# Mutations in a 70-residue minibinder against an Acidimicrobiales protein

Target sequence: MNTEADVVWVDGHSDYGHAFEVFWEKYGREVGPKTTVLILGDARNNYHASQSWVIKEMSKKARHVYWLNPEPKAYWDTGDSIVSDYGAHTDGVFECRNLRQLEKFVDILE

Starting binder sequence: MKSEKLMRAYEQSKKAKEIFEKAFKKGGINVEVILDPDFEDDDPAILVIREKDPKNGRKYLVIIPLFPKN

A model of the two together, with the target as the first chain:
């Protein structure tokens, strides 16, 4: 299956900290001890406050928290990318540039 | 009367929905996709993807912050 995914999942006005606060308020109650949380994003935060405490809270409540990054690893933590800041609170950070990589990741969730 | 920003978020969500549904279905996991439509210009849109009928009590919750270009 030839499955070229979109290269850009998020554009250049990202405020991940705000996104996490909004998510936690609206959907945080869905996170429980049998929940695996997957976050997809390049972690380019435009130098806003990270609000990584939300991911830490997810990690306390969830079975697993994984970060999927649609950028090549070479770009992680460059410029305004704070992959390591967010990733420190997760069970793993994985490159996910296309459908093939996502399928591979889903295969290991068993 | 949703803004042009909502339309762009919807387009991004369609692509993400197709990709995630295909990958998870191949892995035997059925998911549903929810686009949160309420946001202001400075708020992100959030795409939530969750397992529809969780097996053995497990569930998956996917968060995709959508930051439509202005």
């Amino acid at each position: 299956m030839n499955t070229e995914a979109d290269v850009v999942w998020v554009d250049g006005h990202s405020d991940y900290g705000h996104a996490f606060e909004v998510f936690w308020e609206k959907y945080g109650r869905e996170v429980g001890p049998k929940t695996t949380v997957l976050i997809l994003g390049d972690a380019r935060n435009n130098y806003h406050a990270s609000q990584s405490w939300v991911i830490k809270e997810m990690s306390k409540k969830a079975r697993h928290v994984y970060w999927l990054n649609p950028e090549p690893k070479a770009y992680w933590d460059t410029g305004d990318s704070i992959v390591s800041d967010y990733g420190a609170h997760t069970d793993g950070v994985f490159e996910c540039r296309n459908l093939r990589q996502l399928e591979k990741f889903v295969d290991i969730l068993e | 009367m949703k803004s042009e920003k909502l339309m762009r978020a919807y387009e991004q969500s369609k692509k993400a929905k197709e990709i995630f549904e295909k990958a998870f279905k191949k892995g035997g996991i059925n998911v549903e996709v929810i686009l949160d439509p309420d946001f202001e210009d400075d708020d992100p849109a959030i795409l939530v993807i969750r397992e529809k009928d969780p097996k053995n009590g497990r569930k998956y919750l996917v968060i995709i912050p959508l930051f439509p270009k202005n």

The target is an unannotated protein from Acidimicrobiales, and the chain shown may be only one domain of it. Every structure and every binding effect described here was computed; nothing was measured.

The site on the target combined a greasy surface with a charged rim. In the starting model, binder helix 1 lay along target Leu99, Leu102, Glu103 and Val106, with Phe20 against Leu40 and Leu102, Phe24 against Val106, and Lys26 paired with Glu103. Binder strand 3, residues 59 to 64, ran beside the target strand containing Thr36, Leu38 and Leu40 and shared backbone hydrogen bonds with it. Strand 2 put Ile46 and Val48 on target Phe23. The loops supplied Asp36 to target Lys26, Asp43 to His18, and Pro65 to Tyr16 and Ala19.

Each design below was made from the parent sequence, meaning the best one found up to that point. The starting sequence was the first parent.

## p.Phe20Gly

With p.Phe20Gly in place, the binder appeared in the model to underperform the parent sequence by a wide margin, and the parent was kept. Phe20, in helix 1, had packed on target Leu40 and Leu102. The variant's own placement was too uncertain to read new contacts from. Glycine has no side chain to fill a hydrophobic spot, which probably accounts for much of the loss.

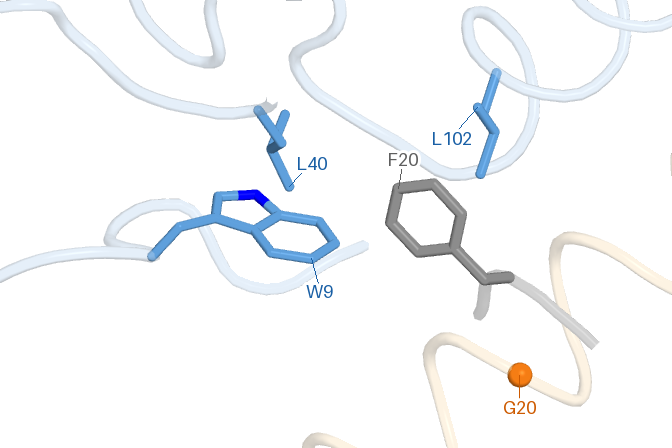
p.Phe20Gly laid onto the earlier design's pose, with the old side chain in gray, the new residue in orange and target Trp9, Leu40 and Leu102 in blue. In every panel, a dashed line is a polar contact in that particular model; the text follows the consensus of the predictions, so the two can differ.

## p.Phe20Asp

The model said p.Phe20Asp greatly weakened the interface with the target, so the parent sequence stayed in place. Asp20 held no lasting contact where Phe20 had met target Leu40 and Leu102. The binder also shifted: Ala23 left Glu103, and Pro44 exchanged His18 and Ala19 for Val10 and Ser14. A negative charge is likely a poor substitute for an aromatic ring beside two leucines.

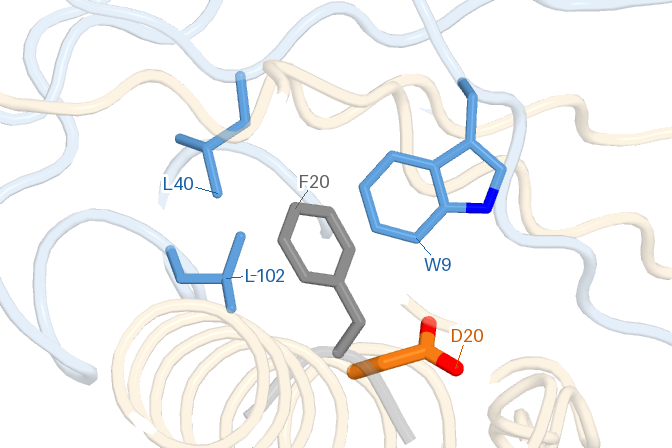
Close-up of p.Phe20Asp with target Trp9, Leu40 and Leu102.

## p.Lys59Pro with p.Ile63Val

The engagement of the p.Lys59Pro, p.Ile63Val variant with the target likely faded, and heavily; the parent sequence was retained. Both residues sit in strand 3. Lys59 had hydrogen-bonded to the backbone of target Glu30 and paired with Lys34 and Thr36, while Ile63 had packed on Phe23, Val37 and Met58 and paired with Leu38 and Leu40. In the shifted pose, neither replacement kept a steady contact. Proline generally suits a paired strand badly, a likely contributor, but the two mutations were not separated.

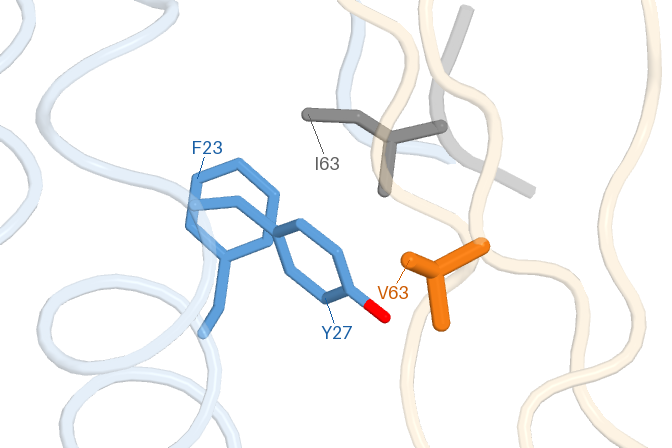
Close-up of p.Ile63Val, the old binder laid onto the new pose, with target Phe23 and Tyr27.

## p.Leu66Lys

p.Leu66Lys was evaluated for its effect on binding to the target, and the predicted call was favorable: it ranked better and became the new parent sequence. Position 66 lies in the loop after strand 3. Leu66 had only grazed target Trp9, and Lys66 made an equally slight approach to Val10. Elsewhere, Asp43 and Pro44 moved onto Val22 and Ile46 onto Tyr27, while Ile19 lost Leu99, Pro44 lost His18 and Ile46 lost Val22. These mixed changes do not clearly explain the gain.

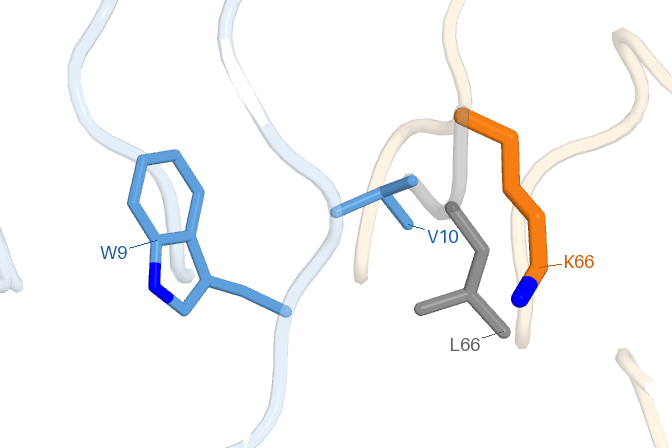
Close-up of p.Leu66Lys with target Trp9 and Val10.

## p.Ala23Trp

Once the p.Ala23Trp variant was considered, binding was expected to decrease sharply relative to the parent sequence, which was kept. Ala23, in helix 1, had packed on target Leu102 and Glu103. Trp23 reached Leu102, Val106 and Leu109, but its neighbors lost ground: Phe20 left Leu102, Lys22 left Leu99 and Phe24 left Val106. The large side chain probably crowded them out.

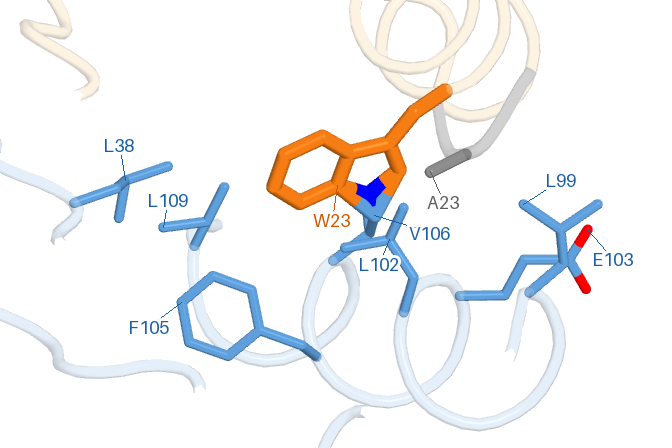
Close-up of p.Ala23Trp with target Leu38, Leu99, Leu102, Glu103, Phe105, Val106 and Leu109.

## p.Phe24Tyr with p.Asp42Pro

With p.Phe24Tyr and p.Asp42Pro in place, the binder appeared in the model to fall far short of the parent sequence, which was not replaced. Phe24, in helix 1, had packed on target Val106, and Asp42, in the loop before strand 2, on His18. The variant could not be placed reliably, so the contacts do not show which mutation did the damage.

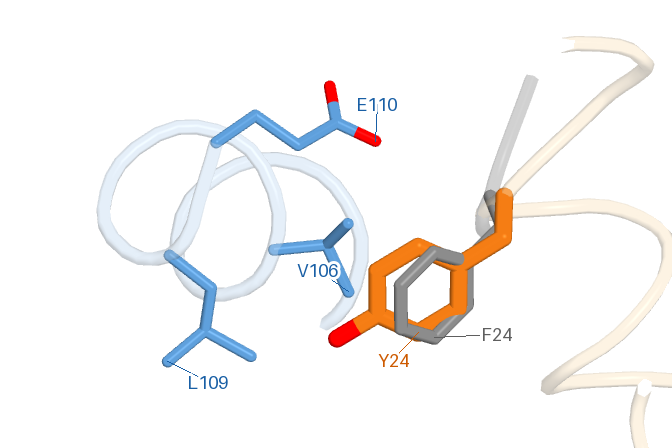
Close-up of p.Phe24Tyr laid onto the earlier design's pose, with target Val106, Leu109 and Glu110.

## p.Phe24His with p.Tyr60Thr

The model said p.Phe24His and p.Tyr60Thr together weakened the interface with the target severely, and the parent sequence carried on. Phe24 had packed on target Val106, and Tyr60, in strand 3, on Thr36 and Leu109. Here too the predicted placement was unreliable. Both replacements are less hydrophobic than the originals, which may have mattered, but their separate effects are unknown.

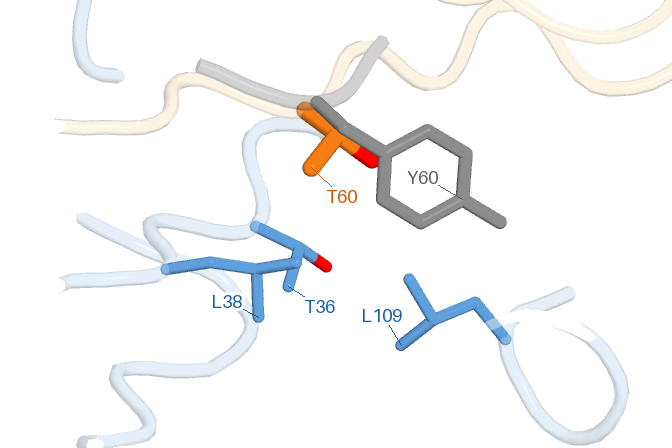
Close-up of p.Tyr60Thr with target Thr36, Leu38 and Leu109.

## p.Lys26Met

The p.Lys26Met variant's engagement with the target likely faded, by a clear but not extreme amount, and the parent sequence was kept. Binder Lys26, near the end of helix 1, had formed a salt bridge with target Glu110. Met26 made no steady contact. Methionine carries no charge to answer the glutamate, which is the likely reason.

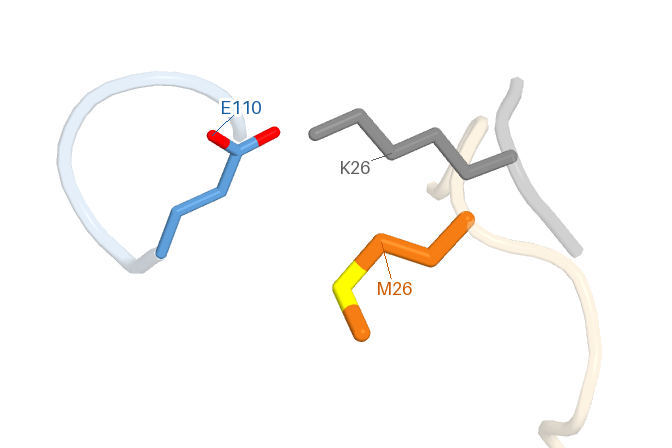
Close-up of p.Lys26Met with target Glu110.

## p.Lys59Arg with p.Leu61Met

p.Lys59Arg and p.Leu61Met were evaluated together for their effect on binding to the target, and the predicted call was neutral; the parent sequence stayed. Arg59 kept the side-chain hydrogen bond to the backbone of target Glu30 and the strand pairing with Lys34 and Thr36, but lost the salt bridge to Glu30 and the packing on Thr35. Met61 kept Phe23 and its own strand pairing, and added Tyr27, Glu30 and Thr35. Both swaps preserved the general character of the side chain, which may be why little changed.

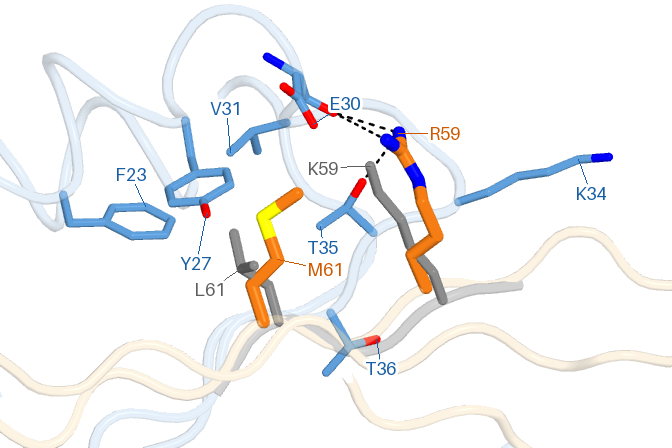
Close-up of p.Leu61Met and p.Lys59Arg with target Phe23, Tyr27, Glu30, Val31, Lys34, Thr35 and Thr36.

## p.Tyr60Leu

Once the p.Tyr60Leu variant was considered, binding was expected to decrease greatly relative to the parent sequence, which was kept. Tyr60 had packed on target Thr36 and Leu109. Leu60 held Thr36 but touched Leu38 instead of Leu109, and the pose shifted. Arg50 gained a salt bridge with Glu30, while Asp43 lost Val22. Leucine is hydrophobic too, so the missing aromatic ring is the likelier problem.

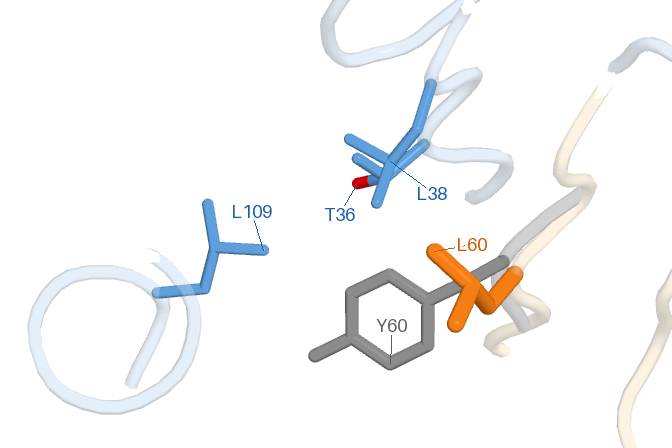
Close-up of p.Tyr60Leu with target Thr36, Leu38 and Leu109.

## p.Lys25Gly with p.Lys66Asn

With p.Lys25Gly and p.Lys66Asn in place, the binder appeared in the model to underperform the parent sequence by a wide margin, so the parent was retained. Lys25, in helix 1, had packed on target Glu103 and formed a salt bridge with it; Gly25 did neither. Lys66 had only skimmed Val10, and Asn66 made no steady contact. Losing the charge opposite Glu103 probably hurt, though the pair was never split.

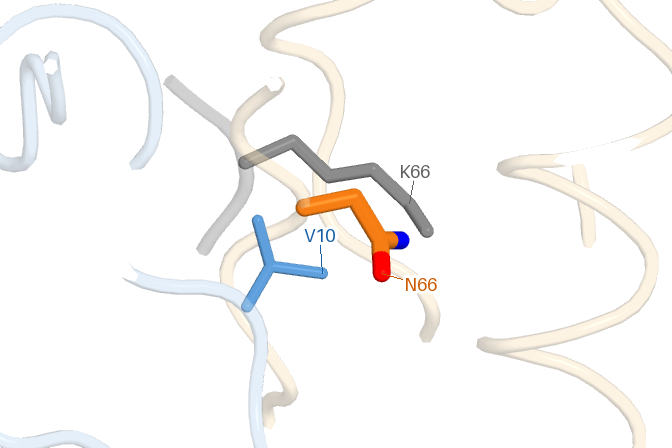
Close-up of p.Lys66Asn with target Val10.

## p.Asp36Gln with p.Ile63Trp

The model said p.Asp36Gln and p.Ile63Trp together weakened the interface with the target badly, and the parent sequence remained. Asp36, in the loop before strand 2, had formed a salt bridge with target Lys26; Gln36 only brushed Tyr27. Trp63 kept its strand pairing but left Val37 and Met58 for Tyr16, Ala19, Phe20 and Ile39 as the pose shifted. Tryptophan is much larger than isoleucine and may have forced that move, but the share owed to each mutation is unresolved.

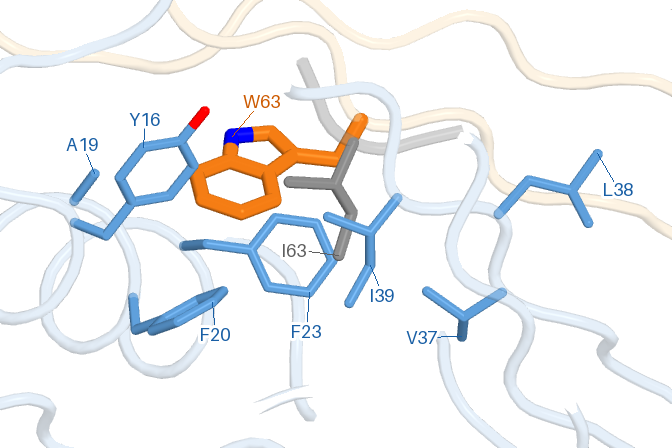
Close-up of p.Ile63Trp with target Tyr16, Ala19, Phe20, Phe23, Val37, Leu38 and Ile39.

## p.Ile19Val with p.Arg58Asn

The p.Ile19Val, p.Arg58Asn variant's engagement with the target likely intensified, and it became the new parent sequence. Val19, in helix 1, kept the packing on target Val7 that Ile19 had made. Arg58, just before strand 3, had sat close to target Arg63, a like charge; Asn58 only skimmed Lys34 and Arg63. Arg50 also gained a salt bridge with Glu30. Easing the repulsion at Arg63 may have helped, but neither mutation can be credited alone.

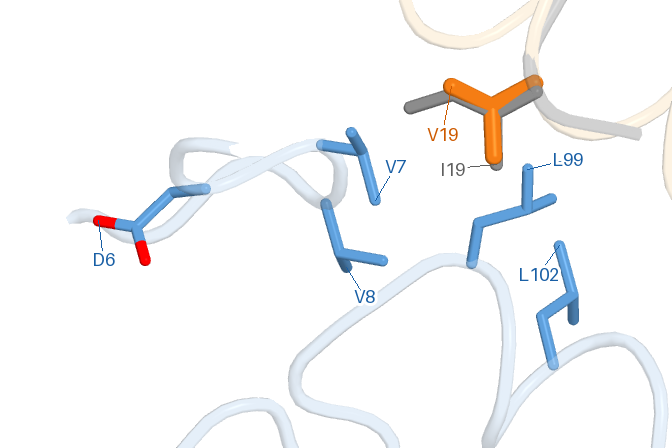
Close-up of p.Ile19Val with target Asp6, Val7, Val8, Leu99 and Leu102.

## p.Ala16Ile

p.Ala16Ile was evaluated for its effect on binding to the target, and the predicted call was neutral, so the parent sequence was kept. Ala16, in helix 1, had no steady contact, whereas Ile16 packed on target Trp9. Phe20 gained Leu38 and Lys25 gained Glu103, but Phe24 lost Leu109, Lys26 lost Glu103 and Asp36 lost its hydrogen bond to Tyr27. The gains and losses probably offset each other.

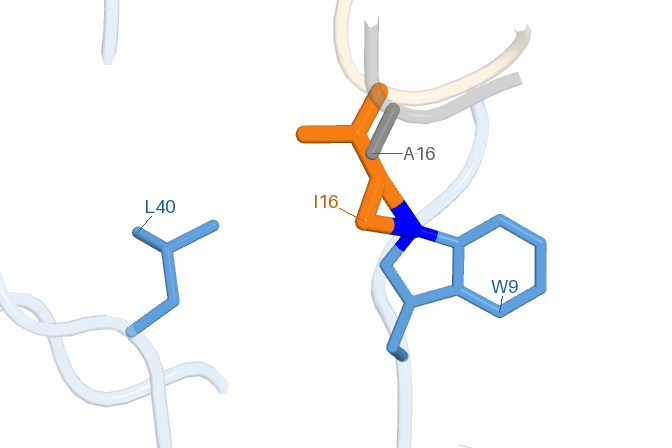
Close-up of p.Ala16Ile with target Trp9 and Leu40.

## p.Pro65Asp

Once the p.Pro65Asp variant was considered, binding was expected to decrease strongly relative to the parent sequence, which stayed. Pro65, just after strand 3, had packed on target Tyr16 and Ala19. Asp65 gained hydrogen bonds to Ser14, Tyr16 and the backbone of Leu40, but lost Ala19 and came close to target Asp42. The pose shifted, and Phe24 lost Leu109 while Lys26 lost Glu103. Repulsion between the two aspartates is a likely contributor.

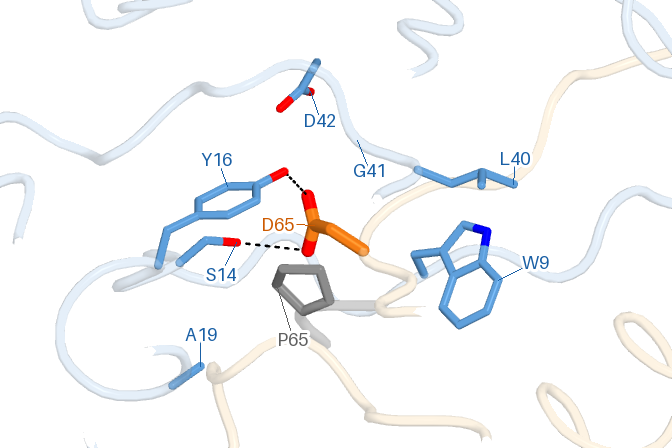
Close-up of p.Pro65Asp with target Trp9, Ser14, Tyr16, Ala19, Leu40, Gly41 and Asp42.

## p.Gly27Leu

With p.Gly27Leu in place, the binder appeared in the model to fall well behind the parent sequence, which was kept. Gly27, at the end of helix 1, had lightly touched target Val106 and Asp107. Leu27 packed on Val106, yet the pose shifted and the loop suffered: Asp42 and Asp43 lost their hydrogen bonds to His18, and Asp43 left Val22. The added bulk probably pushed the binder out of place.

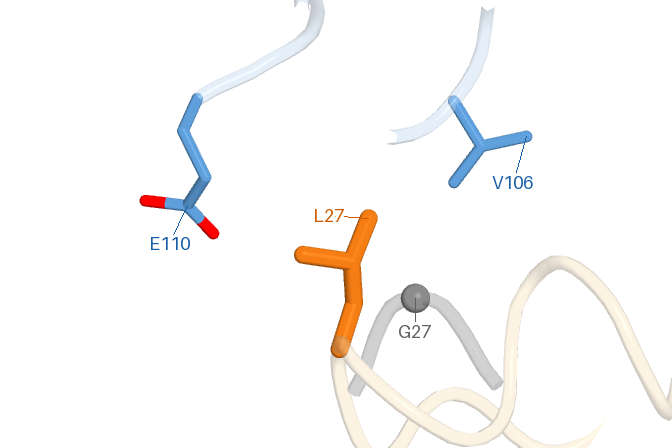
Close-up of p.Gly27Leu, the old binder laid onto the new pose, with target Val106 and Glu110.

## p.Asp36His

The model said p.Asp36His weakened the interface with the target, plainly though not drastically, and the parent sequence was retained. His36 kept the hydrogen bond and packing on target Tyr27 but lost the salt bridge to target Lys26. Asp43 picked up that lysine, yet the hydrogen bonds from Asp42 and Asp43 to His18 disappeared. Histidine lacks aspartate's negative charge, the probable cause.

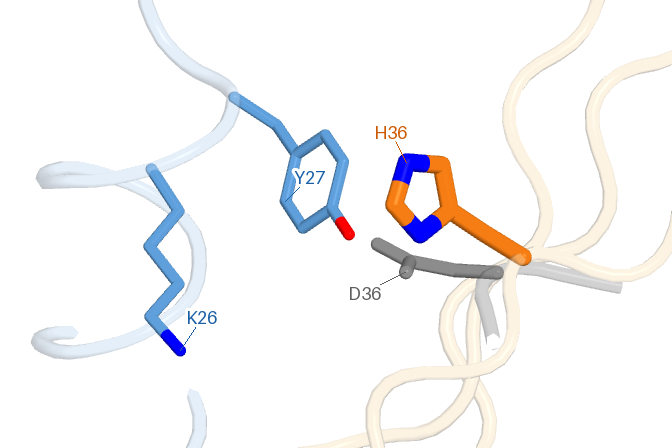
Close-up of p.Asp36His with target Lys26 and Tyr27.

## The best design

The best design carried p.Ile19Val, p.Arg58Asn and p.Leu66Lys. It was predicted to bind far better than the starting sequence, with a confidently modelled interface.

Final binder sequence: MKSEKLMRAYEQSKKAKEVFEKAFKKGGINVEVILDPDFEDDDPAILVIREKDPKNGNKYLVIIPKFPKN

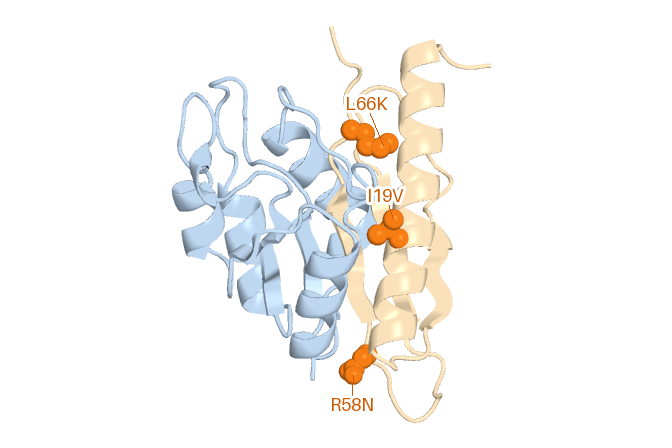
The whole final complex, target in pale blue and binder in pale orange, with the side chains that differ from the start as orange spheres.

## What this target wants from a binder

The predictions favor an aromatic, hydrophobic helix face against target Leu40, Leu102, Val106 and Leu109. Phe20 is the clearest case, since both glycine and aspartate there were predicted to be very damaging. Phe24 looks similar, but its replacements were always paired with another mutation. Position 23 favors a small residue over tryptophan, and Gly27 favors staying without a side chain over leucine.

In strand 3, Tyr60 should remain aromatic to cover Thr36 and Leu109. Positions 59 and 61 appear to tolerate similar side chains, arginine and methionine, at least together. Proline at 59 and changes at Ile63 are best avoided, though these were tested only in combinations.

Charge should complement the target's rim. The predictions favor a positive residue at 26, and probably at 25, facing Glu103 and Glu110, and a negative one at 36 facing Lys26. Like charges are a risk: aspartate at 65 came near Asp42, and proline is preferred there. Replacing arginine at 58, near Arg63, may help, but that change was seen only alongside p.Ile19Val. Lysine at 66 is favored over leucine for reasons the contacts leave open, and position 16 seems indifferent to alanine or isoleucine.